# Designing a nanobody against a YCII-related domain-containing protein

The target is a bacterial YCII-related domain-containing protein.

Target sequence: MAAVSGHPPDITKEIRMRCMAIIKASPESEAGILPSERQLTAMGAFNQELLNAGVLLGGEGLHPSARGLRLQLDAHGSRVTSGPFAATGELIAGFWLLQVNTLDDAVAWLKRMPNPDNAPIEIELRPVFEAEDFGTAFTAEARALEDALRQQLAH

Starting nanobody, numbered sequentially along the chain: EVQLVESGGGVVQPGGSLRLSCAASGSFLSINGAAWYRQAPGKQRELVALITAAGETSSADSVKGRFTISRVNAKDTVYLQMNSLRPEDTALYYCYMFLKISGDYAQYWGQGTLVTVSS

This is the structural model for those sequences.
């Protein structure tokens, strides 16, 4: 009988993924209404919790779409359209980039988000592409460039 | 300088109606959002209704179906139609506008107009 090496390799390892949590715009945010001091303070403390847990990779709030632009590129050139844009619930008011094990873990963290103003808030969670998700179209040279860029941005 | 002037407040019996007006004057390019807030004595100011730059409207649950915000851009004026008024609607009503001013943006508040609902 062939000898089995000592302990089997430890195949239990943490599966890590990145997730973008997209805060959808609201009628309030699109009307230019600012969050309260209480909301901003509570969100700052929550972001500190995410950071301390190693979950927060980045995040920002965004101005209303009235202050934004859309750039469309096609075979004939480009077009710039100024805001405001319709379909408020499809617009973005902010985001987090999170490091989690699963999408459900991200949901669990975001359920802890403070909402002292009791405003309706919708957050869309989307897994972020990693290099292995692109298959052979993502060449070794392209992967190496992307890895180098990400290393520079992280420092 | 920009000024917001509210009008249309007053005393009305329960079940009555009022229409509040908020006119913007001064140097600005466009109204990019507007809202009505109210504050009863000893209470926090609360959002009543809003209209976005795109023209979408929203109102608080406590007034939904009774109050309607609207905007007439040609007059630089925002309205609040208040129907089926109740004693708990008694408050000082404030106009809020989000205005574009020569490549910048700013929030403005009116001084308020009093609505009293009593017999």
């Amino acid at each position: 009988m062939a000898a089995v090496s000592g302990h089997p390799p430890d195949i239990t390892k943490e599966i890590r993924m990145r997730c973008m949590a997209i805060i959808k715009a609201s009628p309030e945010s699109e009307a230019g209404i600012l969050p309260s001091e209480r909301q901003l303070t509570a969100m700052g403390a929550f972001n500190q919790e995410l950071l301390n847990a190693g979950v927060l990779l980045g995040g920002e709030g965004l101005h209303p779409s009235a202050r934004g632009l859309r750039l469309q590129l096609d075979a004939h050139g480009s077009r710039v359209t100024s805001g405001p844009f319709a379909a408020t619930g499809e617009l973005i008011a902010g985001f987090w980039l999170l490091q989690v094990n699963t999408l459900d873990d991200a949901v669990a963290w975001l359920k802890r988000m403070p909402n002292p103003d009791n405003a309706p808030i919708e957050i869309e969670l989307r897994p972020v592409f990693e290099a292995e998700d692109f298959g052979t179209a993502f060449t070794a040279e392209a992967r190496a460039l992307e890895d180098a860029l990400r290393q520079q941005l992280a420092h | 300088e920009v000024q917001l002037v509210e009008s249309g407040g007053g005393v009305v019996q329960p079940g009555g109606s009022l229409r509040l007006s908020c006119a913007a004057s001064g140097s600005f390019l466009s109204i990019n959002g507007a809202a009505w807030y109210r504050q009863a004595p000893g209470k926090q100011r609360e959002l009543v209704a809003l209209i976005t730059a795109a023209g979408e409207t929203s109102s608080a649950d406590s007034v939904k179906g009774r109050f309607t915000i609207s905007r007439v851009n040609a007059k630089d004026t925002v309205y609040l139609q208040m129907n089926s008024l109740r004693p708990e609607d008694t408050a000082l009503y404030y106009c809020y506008m989000f205005l574009k001013i020569s490549g910048d943006y700013a929030q403005y508040w009116g001084q308020g107009t009093l609505v009293t609902v009593s017999s």

Every structure and binding outcome described here is a computational prediction, not a measurement.

## Where CDR3 and CDR1 meet the target

Quick sanity check on the binder's Tyr96 to Phe, in CDR3: is the prediction a gain, a loss or a wash?

Result: A gain, and this design becomes the current lead. Tyr96 donates a hydrogen bond to the backbone of target Gly32 and rests against Ile33. Phe gives up the bond but lies against both loop residues. Elsewhere, binder Thr52, Ala54 and Gln107 pick up contacts with target Ala31, Pro84 and Leu34, respectively. Removing the hydroxyl may let the ring settle closer to this largely nonpolar patch.

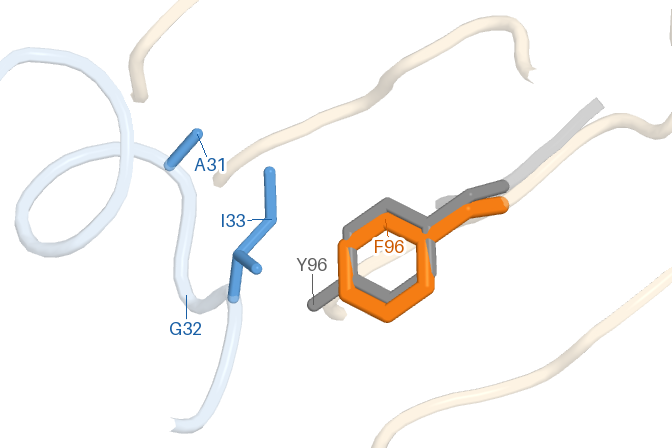
Tyr96 to Phe beside target Ala31, Gly32 and Ile33, with the old side chain in gray, the new one in orange and target residues in blue. Dashes in these pictures mark polar contacts in a single prediction; the text follows the consensus of the predictions, so the two can differ.

Does Tyr105 to Met, also in the binder's CDR3, favour predicted binding or disfavour it?

Result: Disfavours it, so Tyr105 stays. Tyrosine hydrogen-bonds to the backbone of target Ala66 and leans on Arg67. Methionine touches both helix residues without the bond, and binder Thr52 loses target Ala31. A flexible chain is probably a poorer partner for arginine than a flat aromatic ring.

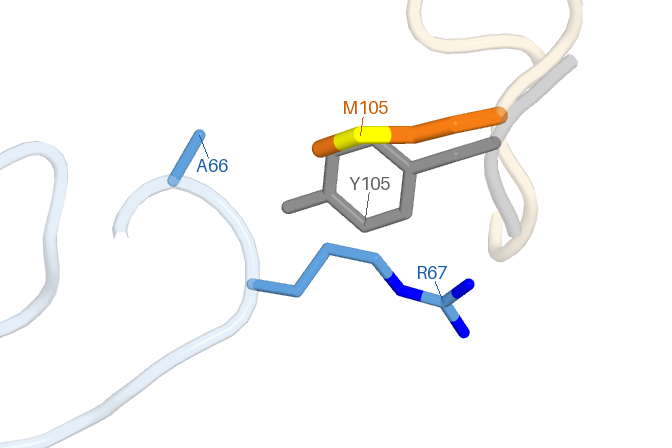
Tyr105 to Met, with target Ala66 and Arg67.

Would Gly33 to Pro, in the binder's CDR1, help or hurt the modelled interaction?

Result: Hurt, badly, and the mutation is dropped. Gly33 only grazes target Ala31. With proline, the nanobody cannot be placed reliably on the target, so there are no new contacts to interpret. Proline adds bulk and restricts the backbone, and either could be unwelcome here.

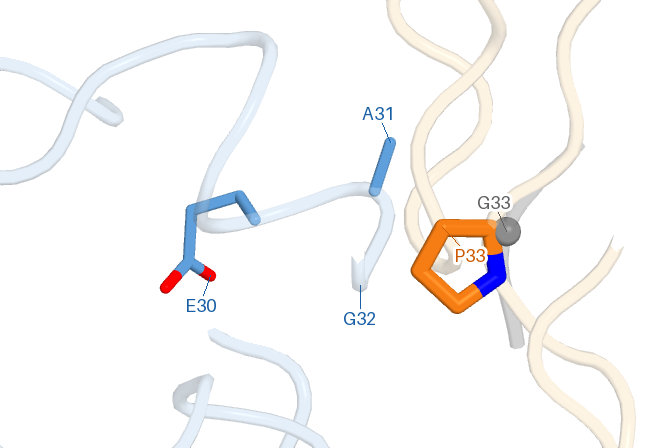
Gly33 to Pro, laid onto the earlier design's pose, with target Glu30, Ala31 and Gly32.

Is the binder's Phe96 to Leu a predicted gain, loss or wash?

Result: A large loss, so Phe96 remains. The ring covers target Gly32 and Ile33, whereas the leucine design yields no dependable binding arrangement. Being hydrophobic is apparently not enough. Both Tyr and Phe support a modelled complex, which suggests that this spot needs a broad, flat side chain.

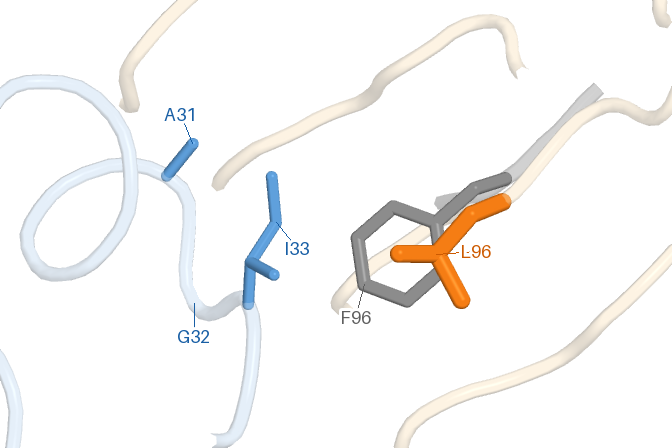
Phe96 to Leu, with target Ala31, Gly32 and Ile33.

In the model, does Gln107 to Arg, in the binder's CDR3, favour binding or disfavour it?

Result: Favours it, and Arg107 joins Phe96 in the current lead. Glutamine and arginine each hydrogen-bond to the backbone of target Gly32 and lie against Leu34, so the contacts alone do not explain the gain. Arginine's longer chain and charged tip may make the same interactions more comfortably.

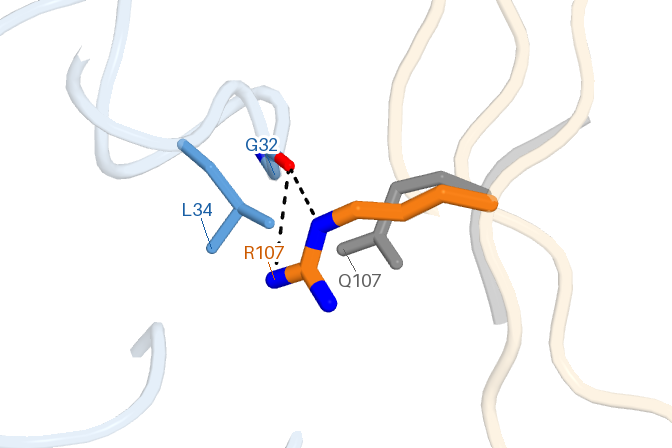
Gln107 to Arg, with target Gly32 and Leu34.

Would Phe98 to Tyr, in the binder's CDR3, be expected to help or hurt?

Result: Help, and Tyr98 is carried forward. Phe98 sits against target Ala31, Gly32 and Pro64. Tyrosine keeps Gly32 and Pro64, lets go of Ala31 and adds a hydrogen bond to Arg67. That bond seems to outweigh the losses, which include binder Glu56's bond to the backbone of target Ala87. Compare position 96, where the design does better without a hydroxyl: the group's value depends on its surroundings.

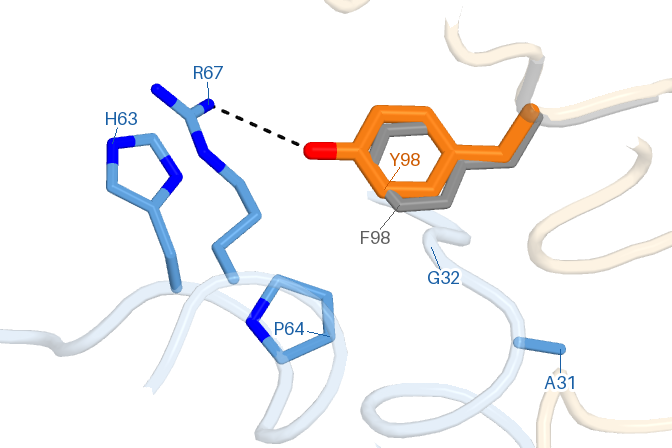
Phe98 to Tyr, with target Ala31, Gly32, His63, Pro64 and Arg67.

Quick sanity check on the binder's Arg107 to Asn: a computed gain, loss or wash?

Result: A loss, so Arg107 is kept. Asparagine only brushes target Gly32 and Leu34, giving up the backbone hydrogen bond and the close fit. Binder Tyr98 regains target Ala31, but that does not compensate. Gln and Arg both span this gap, and the shorter Asn apparently cannot.

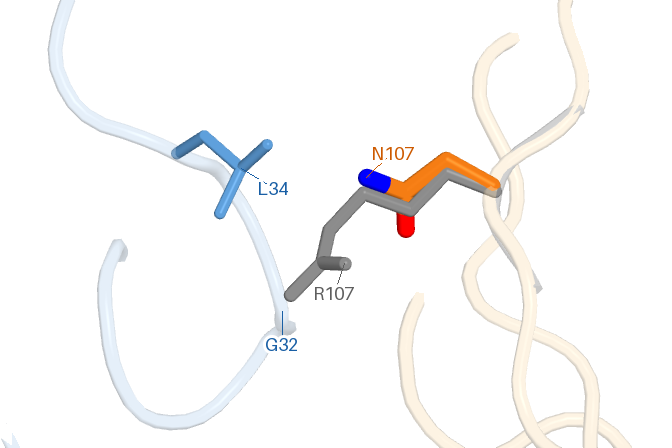
Arg107 to Asn, with target Gly32 and Leu34.

## Along CDR3 and across to CDR2

Does Ile101 to Val, in the binder's CDR3, favour or disfavour predicted binding?

Result: Neither, it seems, and the current lead keeps Ile101. Neither side chain makes lasting contact with the target, so trimming one carbon probably removes nothing the interface uses.

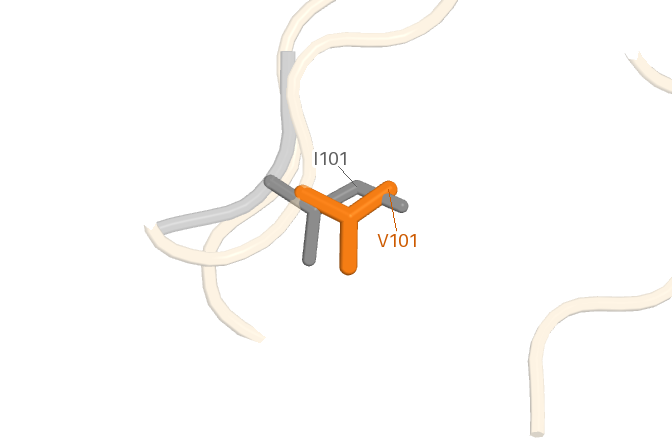
Ile101 to Val, with no target residue close enough to be drawn.

Would Ala106 to Gly, further along the binder's CDR3, help or hurt in the model?

Result: Neither, really, so Ala106 stays. Although both its neighbours meet the target, position 106 has no consistent contact as either residue. Binder Leu50 loses its contact with target Ile33, at no evident cost.

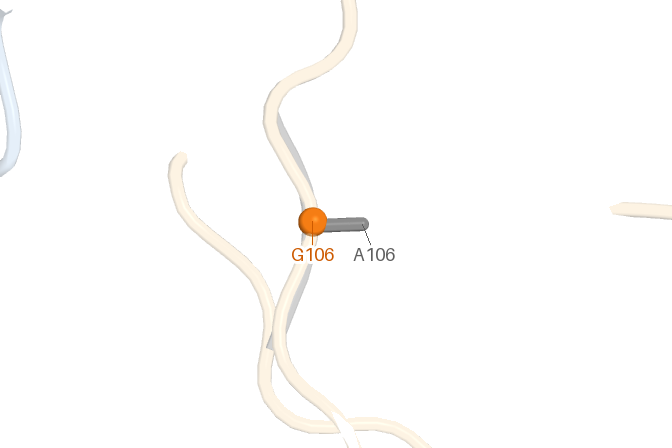
Ala106 to Gly, with no target residue near enough to show.

Is Gly103 to Ser, in the same binder loop, a predicted gain, loss or wash?

Result: A wash, and Gly103 is retained. Neither residue engages the target steadily, so the added hydroxyl has no lasting partner there. The contact between binder Leu50 and target Ile33 again disappears without shifting the outcome.

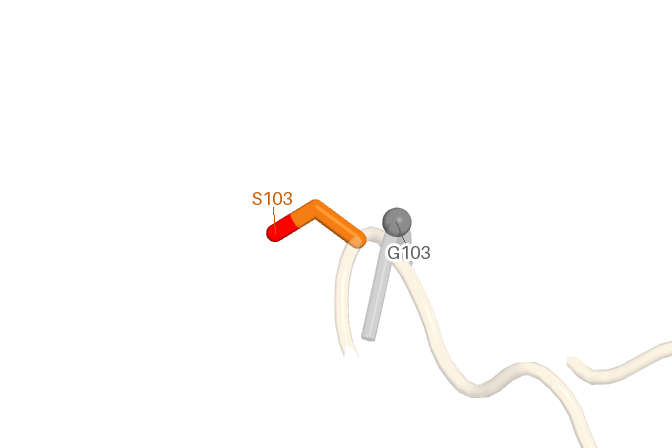
Gly103 to Ser, with no target residue within drawing range.

Does Glu56 to Asp, in the binder's CDR2, favour modelled binding or disfavour it?

Result: Neither, it seems, and the current lead keeps Glu56. Glutamate hydrogen-bonds to target Thr88, while the shorter aspartate hardly reaches it. The bond therefore appears to contribute little, perhaps because water can satisfy these polar groups about as well.

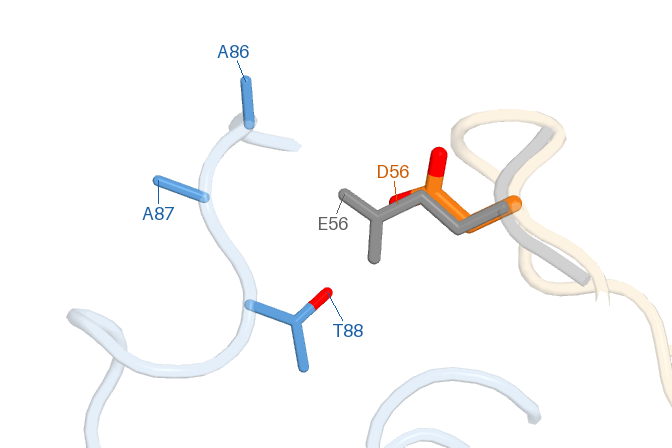
Glu56 to Asp, with target Ala86, Ala87 and Thr88.

## Around the target's Ala31 and Arg67

Would the binder's Tyr98 to His be expected to help or hurt the interaction?

Result: Hurt, so Tyr98 stays. Histidine still touches target Gly32, Pro64 and Arg67, but the hydrogen bond to Arg67 is gone. Binder Asn32 gains contact with target Ala66, while binder Arg107 ends up near the like-charged Arg67. Both Phe and His lack tyrosine's bond and fare worse, which suggests that the reach of its hydroxyl matters.

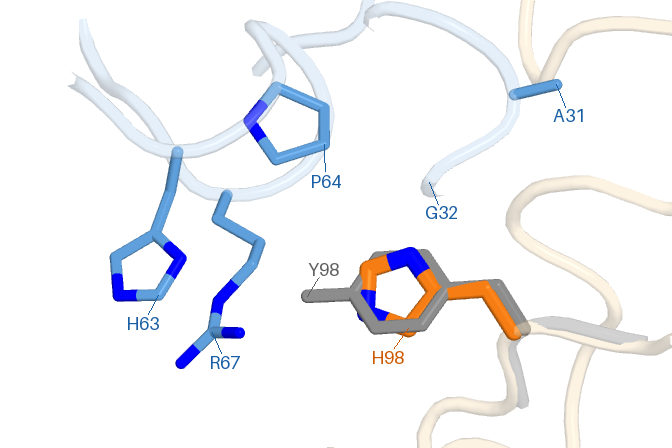
Tyr98 to His, with target Ala31, Gly32, His63, Pro64 and Arg67.

Quick sanity check on the binder's Gly33 to Ala: does the model give a gain, a loss or a wash?

Result: A large loss, and Gly33 remains. The new methyl group presses against target Ala31, which glycine only skims. Meanwhile, binder Leu50 loses target Ile33, and binder Phe96 loses target Gly32. Taken with the proline design, this suggests that even a small side chain disturbs the close approach of the two surfaces. An added contact is not necessarily a benefit.

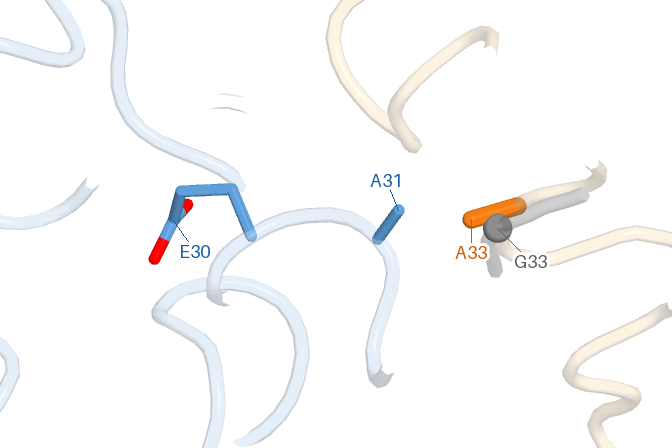
Gly33 to Ala, with target Glu30 and Ala31.

Does the binder's Tyr105 to Arg favour or disfavour computed binding?

Result: Strongly disfavours it, so Tyr105 is kept. In the current lead, the tyrosine rests on target Arg67 and no longer bonds to Ala66. Arginine restores that backbone bond and also touches Arg67, but brings positive charges together. Binder Tyr98 loses its hydrogen bond to Arg67, and new contacts from binder Asn32 to target Ala66 and from Tyr98 to target Ala31 do not make up for it. Like Met, Arg lacks the aromatic ring, and repulsion plausibly deepens the loss.

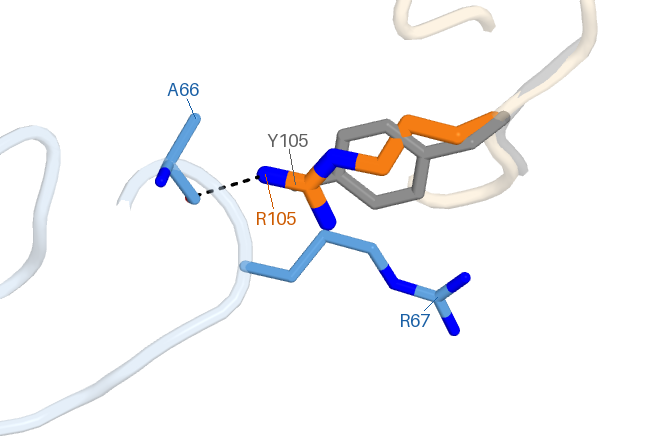
Tyr105 to Arg, with target Ala66 and Arg67.

## The CDR2 face

Would Leu50 to Phe, in the binder's CDR2, help or hurt predicted binding?

Result: Hurt, by a wide margin, and Leu50 stays. Both side chains touch target Pro27, Glu28, Ala31 and Ile33. Nearby contacts shift, however: binder Leu47 gains target Ile33, and binder Glu56 takes over from Ser58 against target Pro27. These changes do not clearly account for so large a loss, though the bigger, stiffer ring may crowd a space that leucine already fills.

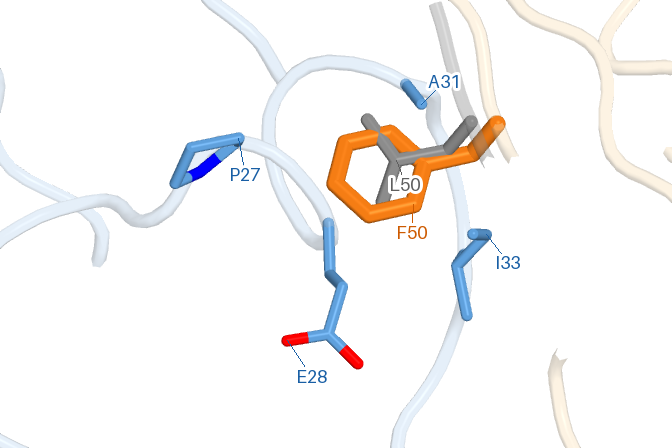
Leu50 to Phe, with target Pro27, Glu28, Ala31 and Ile33.

Is Ala53 to Asp, also in the binder's CDR2, a predicted gain, loss or wash?

Result: A loss, so Ala53 is retained. Alanine sits against target Pro84. Aspartate keeps that contact and adds Ala66, while binder Leu47 picks up target Ile33. The carboxylate finds no hydrogen bond or opposite charge on the target, so shielding it from water between nonpolar residues probably costs more than the extra contacts return.

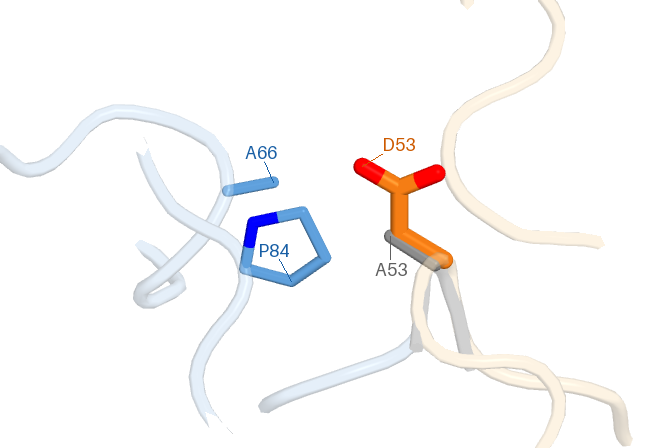
Ala53 to Asp, with target Ala66 and Pro84.

## The assembled design

The best design overall carries Tyr96 to Phe, Phe98 to Tyr and Gln107 to Arg, all in CDR3. It is predicted to bind far better than the starting nanobody, although confidence in its modelled interface is only moderate.

Final sequence: EVQLVESGGGVVQPGGSLRLSCAASGSFLSINGAAWYRQAPGKQRELVALITAAGETSSADSVKGRFTISRVNAKDTVYLQMNSLRPEDTALYYCFMYLKISGDYARYWGQGTLVTVSS

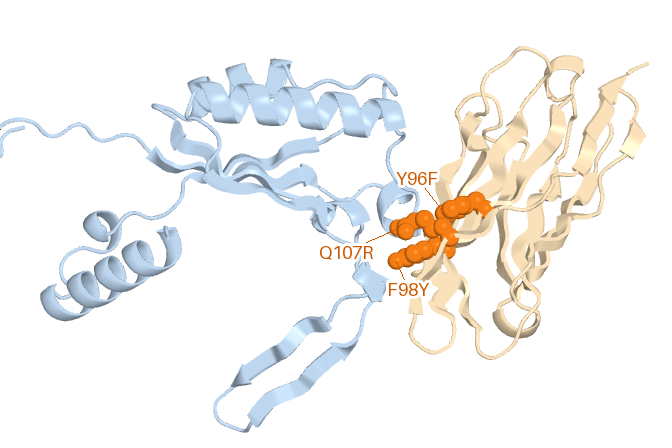
The whole final complex, with the target in pale blue, the binder in pale orange and the side chains that differ from the start as orange spheres.

## What this target wants

The predictions favour a close fit around the target's Gly32 to Leu34 loop. Binder position 96 does best with a plain aromatic ring, and position 107 with a long hydrogen-bond donor that reaches the Gly32 backbone, Arg ahead of Gln. Around target Pro64 and Arg67, they favour tyrosines at binder positions 98 and 105, the first hydrogen-bonding to Arg67 and the second resting against it.

On the CDR2 side, the models prefer Leu at binder position 50, against target Pro27, Glu28, Ala31 and Ile33, and a small uncharged Ala at 53, beside target Pro84. Binder Leu47, Thr52, Ala54 and Ser58 complete this face, but their preferences are untested. Binder positions 56, 101, 103 and 106 tolerate the conservative mutations tried, with no predicted benefit.

The predictions argue against adding a side chain at binder Gly33, replacing the ring at 96 or 105, shortening 107 to Asn, or enlarging Leu50. They also disfavour a positive charge at 105, next to target Arg67, and an unpaired negative charge at 53, next to target Pro84.